Designing a minibinder against a Gemmatimonadota acyl-CoA thioesterase

A cysteine sits midway along a β-strand at this site, flanked by threonines, with a helix of small nonpolar residues and arginines nearby. The target is an acyl-CoA thioesterase from Gemmatimonadota, possibly a single domain of it, and the binder is a 79-residue miniprotein. Nothing was tested at the bench: all structures and effects on binding are model predictions.

Target sequence: MMPHQVNNLGHVFGGVLLSMVDRAAAVAAMRHSGRPSVTVSIDRVDFKEPIQAGELVTCTAQVNFVGRTSMEVGVRVEAENLLSGVKRHTNNCLLTFVAIDNEHRPCPVPRLDTSDADDERRFHEGQRRREVREQLDRELEEAR

Starting binder sequence: MKLLDELILEIEGTEIRAYRFDDDGIAFLMLEVPIGNNIVPMFIQFADPEDDEDGNFFSDEIVEKIAKKFLEEVRKRNQ

Predicted starting complex, target first:
């Protein structure tokens, strides 16, 4: 019987990888908003190389910028082979979450950081990171 | 999702908080590392939950080892 999370070749199914990424991002979004959140989009999902059974998956999630009810969360994904100890950067993902209230309606989220000096810069950097991510979708060989 | 435990680690003068979670039977670890004025969260789990045979992957020793690797990686994250 096949494990629920791997196929016959020992590769983790793409849907399983997306759920790991979504889980990490959802925690980051919830910690920022103090509210439950729903995933509304996943951008730049680019798992070109399979992650396999016997590997440890590390997802580093950070809220990049926010709108009124939405949050963009960046997730860096790495895989470590437990037998060899070799670690590799597999991809970055970008997810959008919307905070919801008790009636499951979108609700406002706190701003990122209370520093007025950096508010505009941070939003522009998040927006620019999204633009650069689209460009980098075509070339992803710098991970070591 | 259920918080199981919290650890506070001190590694090379840096305080790192570690949290063990269970989400529908899947255990994972979250580390919070202070970098300047920011906290950087890192989430770690097995690619295949069956590789955590004893449910002991997140022993204090393993958590400390992972925290050290994360701190080193964050410190190197500059061009």
């Amino acid at each position: 019987m096949m494990p629920h999370q791997v196929n016959n070749l020992g590769h983790v199914f793409g849907g399983v990888l997306l759920s790991m990424v979504d889980r990490a991002a959802a925690v980051a979004a919830m910690r920022h908003s103090g509210r439950p959140s729903v995933t509304v989009s996943i951008d730049r999902v680019d798992f070109k190389e399979p992650i396999q059974a016997g590997e440890l998956v590390t997802c580093t999630a950070q809220v990049n910028f926010v709108g009124r009810t939405s949050m963009e969360v960046g997730v860096r994904v790495e895989a470590e082979n437990l037998l060899s100890g070799v670690k590799r950067h597999t991809n970055n993902c970008l997810l959008t979450f919307v905070a919801i209230d008790n009636e499951h309606r979108p609700c406002p989220v706190p701003r990122l950081d209370t520093s007025d000096a950096d508010d505009e810069r941070r939003f522009h950097e998040g927006q620019r990171r999204r633009e650069v991510r689209e460009q980098l979708d075509r070339e992803l060989e710098e991970a070591r | 999702m259920k918080l199981l435990d919290e650890l506070i680690l001190e590694i090379e003068g840096t305080e790192i908080r570690a949290y063990r979670f269970d989400d529908d039977g899947i255990a994972f670890l979250m580390l919070e590392v202070p970098i300047g004025n920011n906290i950087v969260p890192m989430f770690i789990q097995f690619a295949d939950p069956e590789d955590d045979e004893d449910g002991n992957f997140f022993s204090d020793e393993i958590v400390e080892k992972i925290a050290k690797k994360f701190l080193e990686e964050v410190r190197k994250r500059n061009q």

Every substitution was made in the binder, and each variant was compared with the parent, meaning the best design up to that point. The starting design could not be placed reliably on the target.

The first variant combined p.Met42Tyr and p.Ile44Asn in the binder's fourth strand, where neither residue had known contacts. Predicted affinity decreased. The binder still had no settled position, so there was no structural explanation to offer.

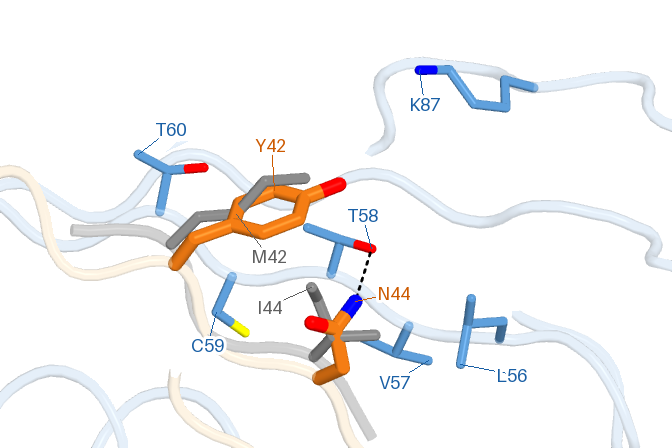
Binder p.Met42Tyr and p.Ile44Asn near target Leu56 to Thr60 and Lys87, with old side chains gray, new ones orange and target residues blue. Throughout, dashed lines are the polar contacts of just the one model drawn; the description keeps to bonds found in a majority of the models.

Next, p.Ile44Met was paired with p.Glu73Ile in the binder's helix, again at positions with no assignable partners. The result was a predicted loss. The placement remained uncertain, and neither substitution could be singled out.

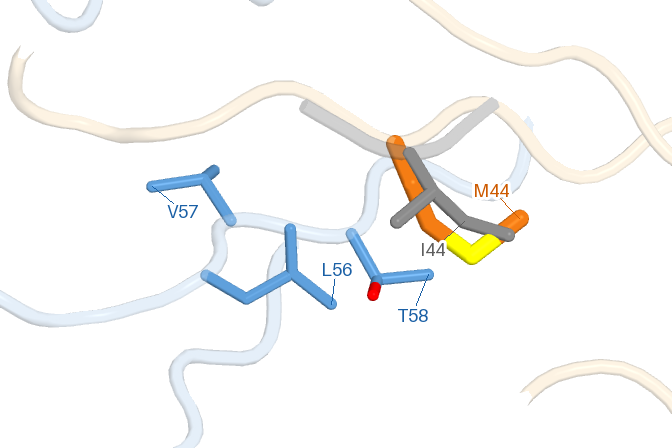
Binder p.Ile44Met beside target Leu56, Val57 and Thr58.

In the loop after the fourth strand, p.Ala47Asp and p.Glu50Met added one negative charge and removed another, at residues whose contacts were unknown. The pair was predicted to destabilize the complex. No dependable binding mode emerged to show why.

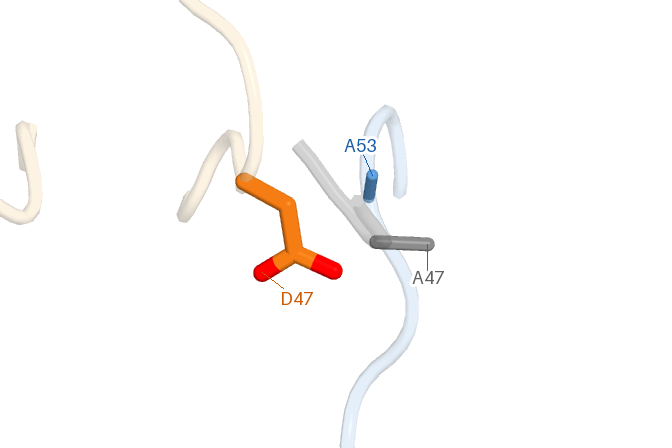
Binder p.Ala47Asp near target Ala53, with the old binder laid onto the new pose.

The substitution p.Phe46Leu replaced an aromatic ring, with no established partner, at the end of the fourth strand. Predicted affinity increased, and this variant became the parent. The binder now took a well-defined position, with its Leu46 against target Leu56 and its fourth strand pairing, backbone to backbone, with the target strand that carries Cys59. A smaller, branched side chain probably fitted beside Leu56 more easily than the ring, letting the strands meet.

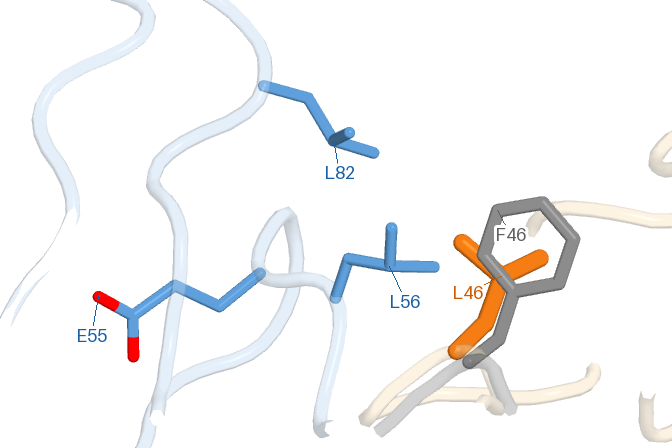
Binder p.Phe46Leu with target Glu55, Leu56 and Leu82.

Two loop substitutions followed, p.Ala47Val and p.Phe57Tyr. Binder Ala47 had rested on target Glu55 and hydrogen-bonded to its backbone, while binder Phe57 had covered target Leu56 and Leu82. A large predicted loss resulted, and the placement became unreliable again. Valine may have crowded the end of the strand pairing, or the tyrosine hydroxyl may have suited the leucines poorly.

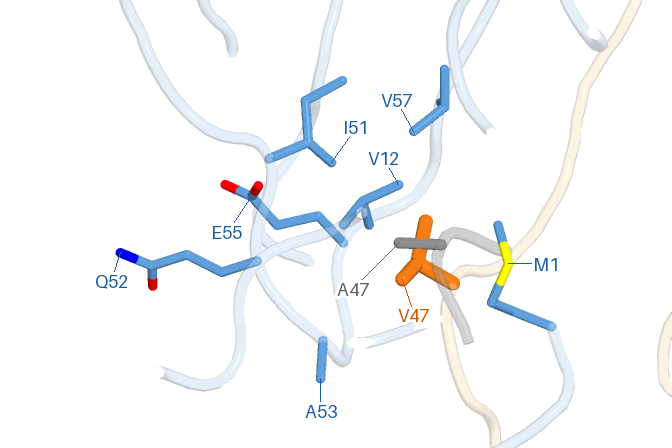
Binder p.Ala47Val among target Ile51, Gln52, Ala53, Glu55 and Val57.

On its own, p.Phe43Tyr added a hydroxyl to a ring that had lain against Ala24 and Val27 of the target helix, at a position whose backbone bonded to target Cys59. Predicted affinity fell. The model no longer settled on a pose, which suggested that this nonpolar patch had little room for a longer side chain with a polar tip.

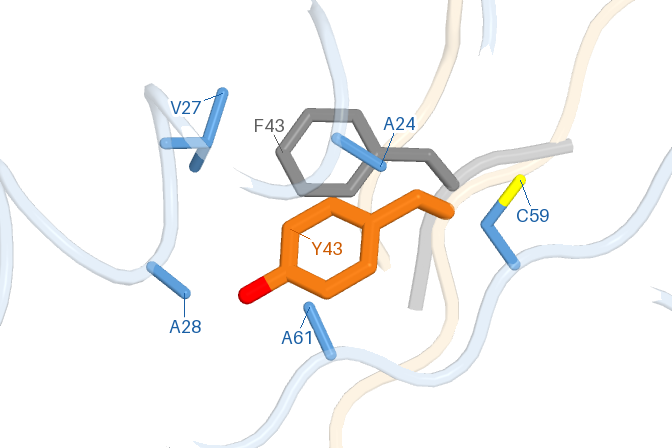
Binder p.Phe43Tyr with target Ala24, Val27, Ala28 and Cys59.

Another variant joined p.Gln45Leu to p.Glu73Gln. Binder Gln45 had touched target Met20, hydrogen-bonded to Arg23 and paired with the backbone of Val57. Binder Glu73 had formed a salt bridge with target Lys87, although it lay near the like-charged Glu78. The combination was predicted to destabilize the complex greatly, and no clear pose survived. Leucine could not make the side-chain hydrogen bond, nor glutamine the salt bridge, so either might have mattered.

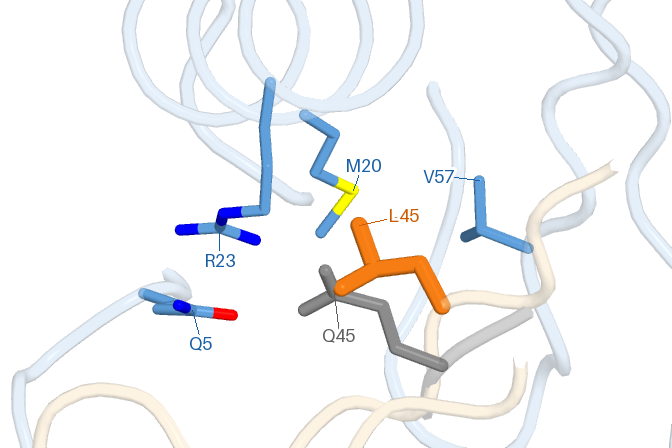
Binder p.Gln45Leu near target Met20, Arg23 and Val57, with the variant laid onto the earlier design's pose.

The single substitution p.Glu73Arg reversed the charge of the binder residue that had bridged to target Lys87 beside Glu78. This gave a predicted loss, along with an uncertain placement. Arginine might have complemented Glu78, but the pairing with Lys87 apparently counted for more.

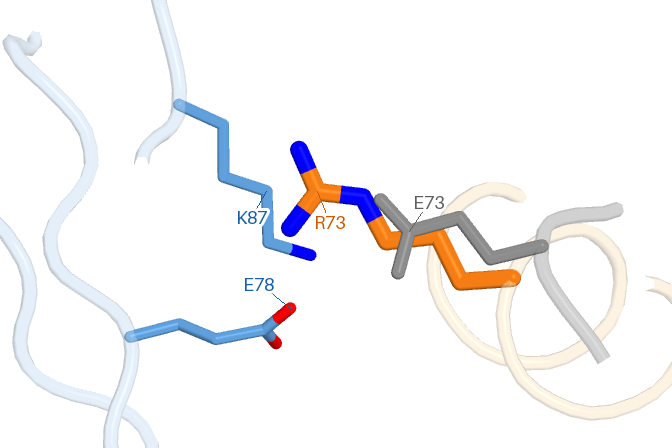
Binder p.Glu73Arg with target Glu78 and Lys87, the variant laid onto the earlier design's pose.

One helical turn further along, p.Arg77Gln neutralized a binder residue that had sat close to target Arg76. Predicted affinity was essentially unchanged, and the parent was kept. Glutamine made no lasting contact, so the neighboring positive charges had probably cost little.

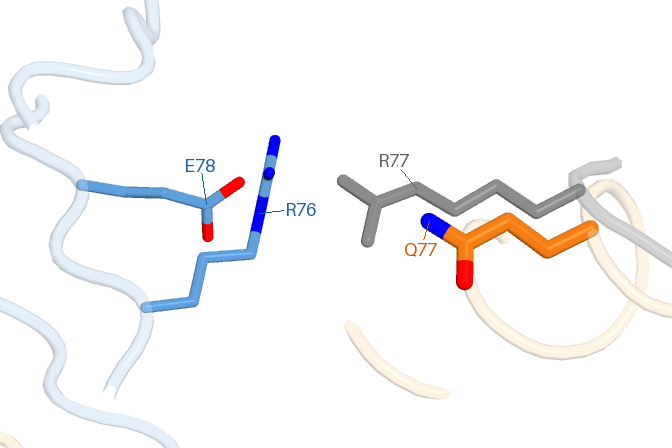
Binder p.Arg77Gln near target Arg76 and Glu78.

The pair p.Phe43Glu and p.Glu73Gln altered both the ring on target Ala24 and Val27 and the salt-bridge partner of target Lys87. Predicted affinity decreased. The binder lost its defined position, plausibly because a carboxylate faced a nonpolar patch, because the salt bridge was gone, or both.

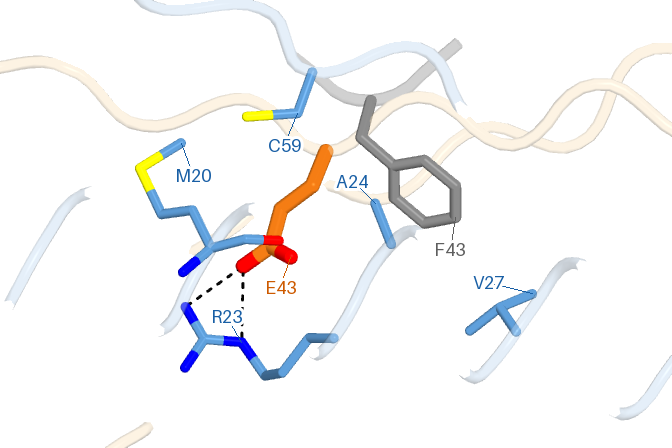
Binder p.Phe43Glu among target Met20, Arg23, Ala24, Val27 and Cys59.

Then p.Phe43Ile was combined with p.Phe70His. Binder Phe43 had lain on target Ala24 and Val27, whereas Phe70, in the binder's helix, had no consistent partner. The variant brought a large predicted gain and became the parent. Ile43 kept the contact with Ala24 and the backbone bond to Cys59, and binder Pro41 now met target Val27. His70 leaned on target Thr58 and hydrogen-bonded to it and to Lys87. A compact, strand-favoring isoleucine and a polar ring facing polar partners both made chemical sense, but their contributions could not be separated.

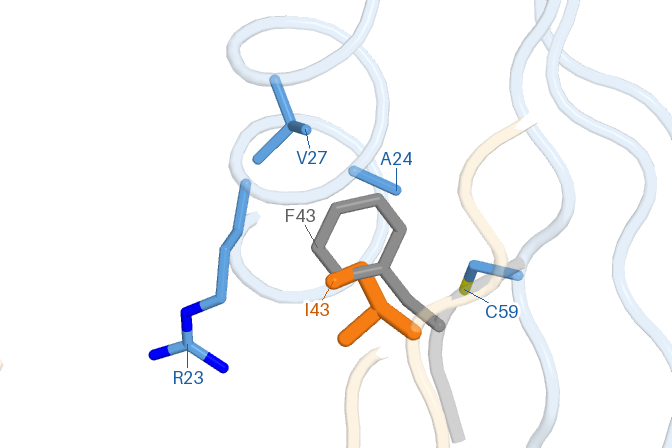
Binder p.Phe43Ile with target Arg23, Ala24, Val27 and Cys59.

The substitutions p.Met42Thr and p.Ala47Tyr changed a binder methionine that had spanned target Thr58 and Thr60, and the alanine at target Glu55. They were predicted to destabilize the complex. Thr42 hydrogen-bonded to Thr60 but no longer reached Thr58, and Tyr47 wedged among target residues including Val16, Met20, Ile51 and Val57. Meanwhile binder Asp48 lost touch with target Val6 and Ala53, and binder Pro49 with target Gln5. The bulky ring may have gained its contacts by displacing the loop.

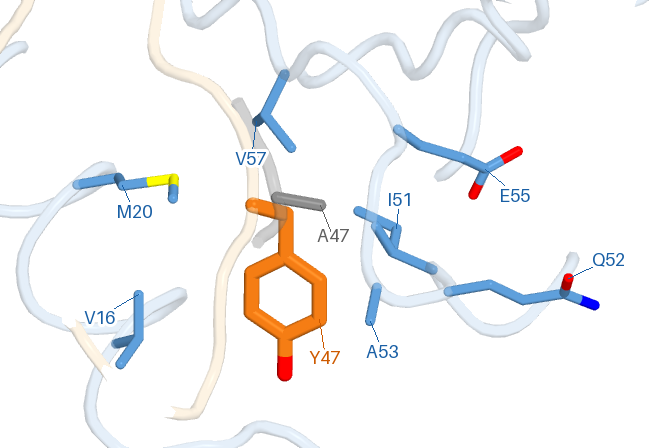
Binder p.Ala47Tyr among target Val16, Met20, Ile51, Ala53, Glu55 and Val57.

Further into that loop came p.Glu50Tyr and p.Asp51Tyr. Binder Glu50 had only grazed target Met2, while Asp51 had hydrogen-bonded to the backbone of target Gly54. Predicted affinity dropped sharply. Neither tyrosine found a stable partner, and binder Phe57 came away from target Leu56 and Leu82. The aspartate had probably helped hold the loop in a shape that brought Phe57 to the surface.

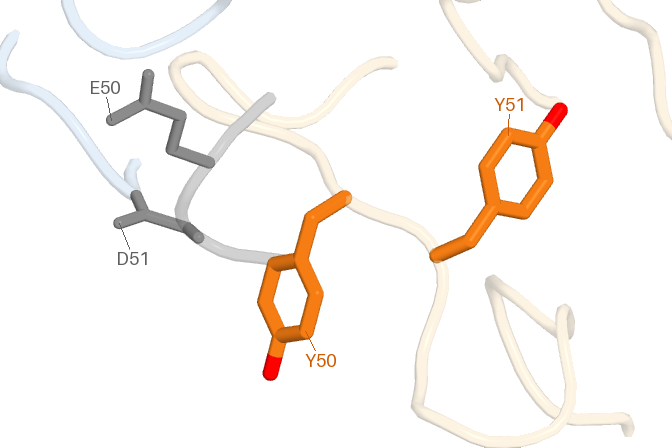
Binder p.Glu50Tyr and p.Asp51Tyr, with the old binder laid onto the new pose and no target residue close enough to draw.

The next variant carried p.Met1Tyr and p.Met42Leu. The binder's N-terminal methionine had touched target Arg23, and its Met42 had lain across target Thr58 and Thr60. A predicted loss followed. Tyr1 lay on target Val27 instead, and Leu42 retained only Thr58. Giving up Arg23 or Thr60 could each have been responsible.

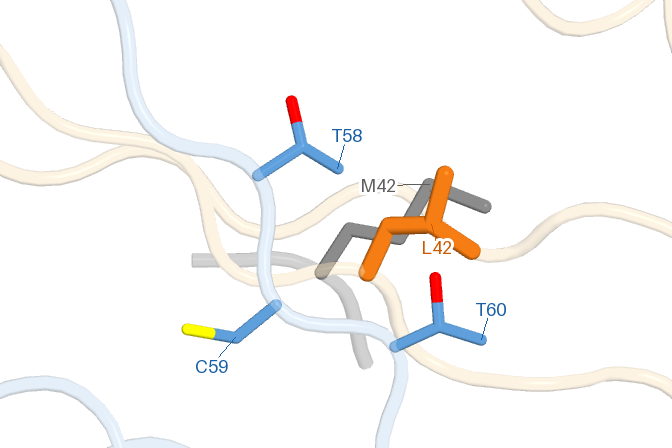
Binder p.Met42Leu with target Thr58, Cys59 and Thr60.

With p.Ile44Val and p.Glu50Ile, the binder residue resting on target Leu56 and Thr58 was shortened, and the glutamate brushing target Met2 became nonpolar. Predicted affinity declined. Val44 kept both partners and Ile50 had none, but binder Leu46 slipped off Leu56 and binder Asp51 lost its bond to target Gly54. Either substitution may have loosened this end of the interface.

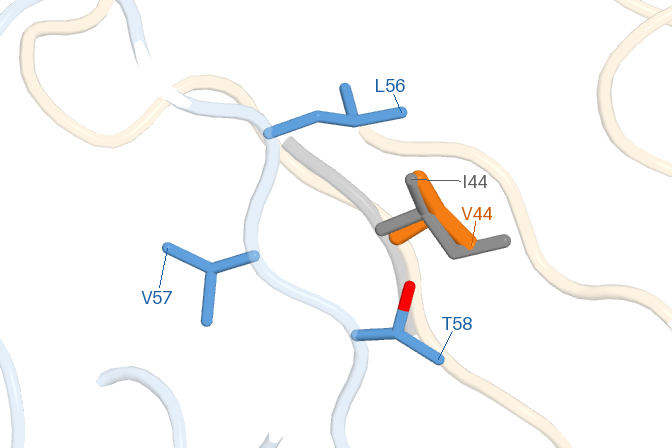
Binder p.Ile44Val beside target Leu56, Val57 and Thr58.

Made alone, p.Ala47Pro replaced the alanine whose backbone had bonded to target Glu55. It was predicted to destabilize the complex severely, and the binder could no longer be positioned with confidence. Proline has no amide hydrogen and restricts the backbone, so it probably disrupted the strand pairing. Like the other replacements tried here, it was also larger than alanine.

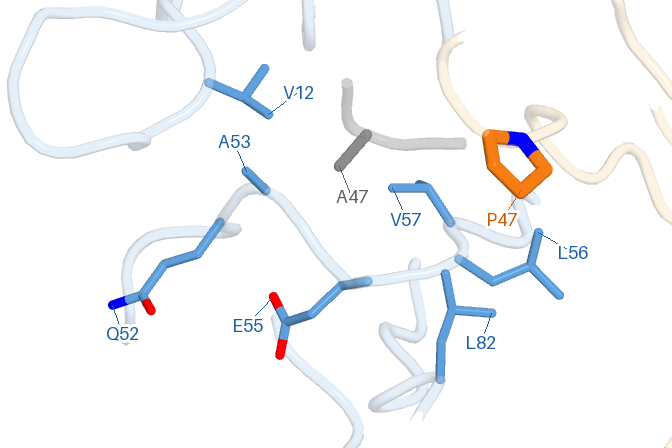
Binder p.Ala47Pro near target Ala53, Glu55, Leu56 and Val57, with the variant laid onto the earlier design's pose.

At the opposite end of the strand, p.Pro41Phe was tried with p.Glu73Ile. Binder Pro41 had sat on target Val27 and Ala28 with a backbone bond to Ala61, and binder Glu73 had bridged to target Lys87. The predicted loss was large. Phe41 kept those contacts and also reached target Arg31, while Ile73 touched Lys87 without any charge pairing. The missing salt bridge was one likely cost, and crowding of the target helix by the ring was another possibility.

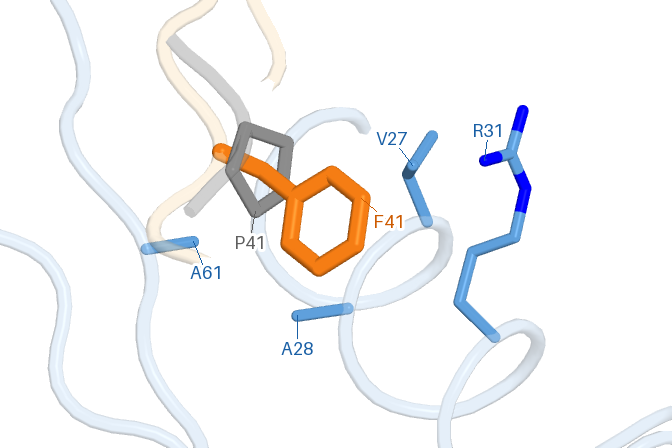
Binder p.Pro41Phe with target Val27, Ala28, Arg31 and Ala61.

The adjacent substitutions p.Pro41Ala and p.Met42Gln changed the proline on target Val27 and Ala28 and the methionine over target Thr58 and Thr60. Predicted affinity increased greatly, and the variant became the parent. Ala41 preserved the proline's contacts, and Gln42 hydrogen-bonded to Thr60. Binder Ile43 now also reached target Met20 and Arg23, and binder Glu32 met target Arg31, although some contacts lapsed, including the bond from binder Gln45 to Arg23. Removing proline may have let the strand settle closer. Glutamine may have helped too, but the earlier threonine variant had also bonded to Thr60 without an overall gain.

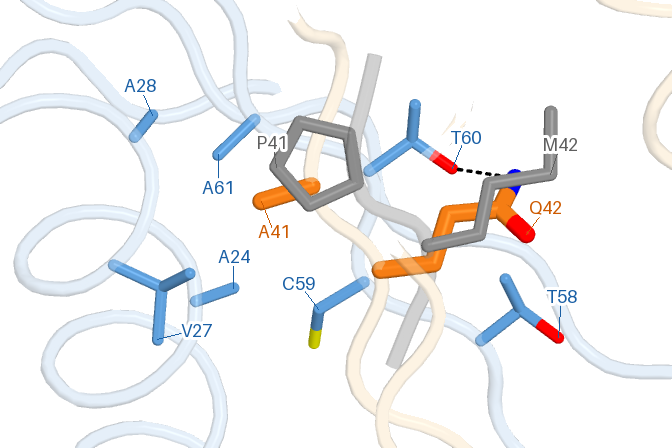
Binder p.Pro41Ala and p.Met42Gln with target Val27, Ala28 and Thr58 to Ala61.

The pair p.Ile43Tyr and p.Leu46His put polar rings in place of two aliphatic side chains. Binder Ile43 had packed against target Met20, Arg23 and Ala24 while pairing with Cys59, and binder Leu46 had rested on target Leu56. The outcome was a large predicted loss. The binder shifted, bringing Tyr43 to target Thr58 and His46 to target Ala53 and the Gly54 backbone. The Cys59 pairing disappeared, as did the contacts of binder Asp23 and Phe28 with target Arg23, and of binder Glu32 with target Arg31. Probably one or both rings could not fit the original strand alignment.

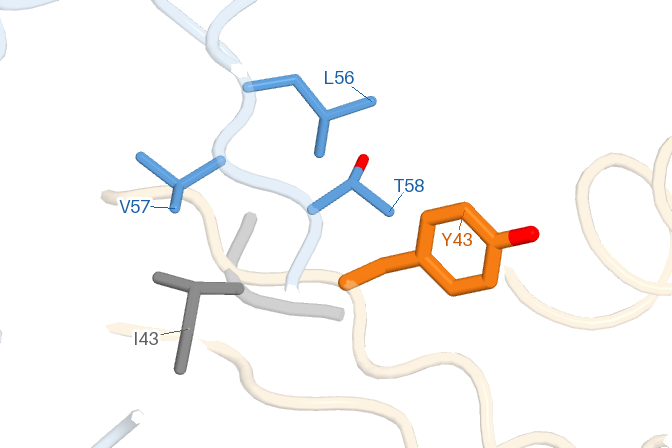
Binder p.Ile43Tyr near target Leu56, Val57 and Thr58, with the old binder laid onto the new pose.

The best design overall carried p.Pro41Ala, p.Met42Gln, p.Phe43Ile, p.Phe46Leu and p.Phe70His. It had a confidently modelled interface and a large predicted gain in affinity over the start.

Final binder sequence: MKLLDELILEIEGTEIRAYRFDDDGIAFLMLEVPIGNNIVAQIIQLADPEDDEDGNFFSDEIVEKIAKKHLEEVRKRNQ

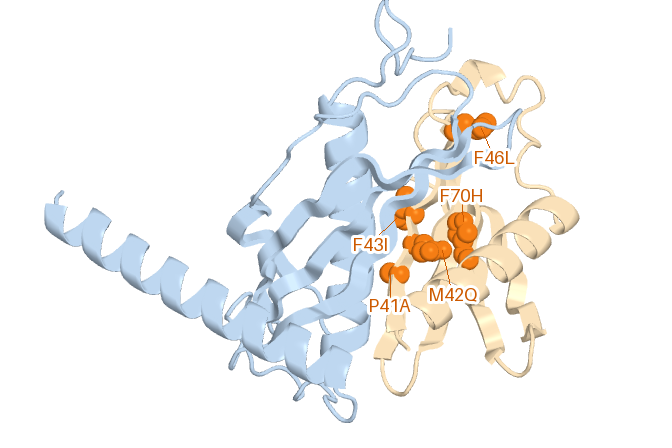
The whole final complex, with the target pale blue, the binder pale orange and side chains that differ from the start as orange spheres.

For this target, the predictions favored a binder strand whose positions 41, 43, 45 and 47 paired with the backbone of target Ala61, Cys59, Val57 and Glu55. Facing the target helix, they favored compact nonpolar side chains, alanine at 41 and isoleucine at 43, with glutamine retained at 45 and alanine at 47. On the strand's other face, binder Ile44 and Leu46, joined by Phe57 and Phe58, covered target Leu56, while the polar Gln42 and His70 met target Thr60 and Thr58. Of the five substitutions kept, only leucine at 46 was tested alone.

Around that core, the favored design had binder Asp51 bonded to the target Gly54 backbone and salt bridges from binder Asp23, Glu32, Lys69, Glu73 and Arg77 to target Arg23, Arg31, Glu80, Lys87 and Glu78, respectively. Among those bridging residues, only Glu73 and Arg77 were varied, and only Glu73 appeared sensitive. The predictions argued against tyrosine at 43, proline at 47 and a positive charge at 73. Less directly, from paired substitutions, they disfavored a charge at 43, aromatic rings at 41 or 46, added bulk at 47 and large hydrophobic residues at 50 and 51.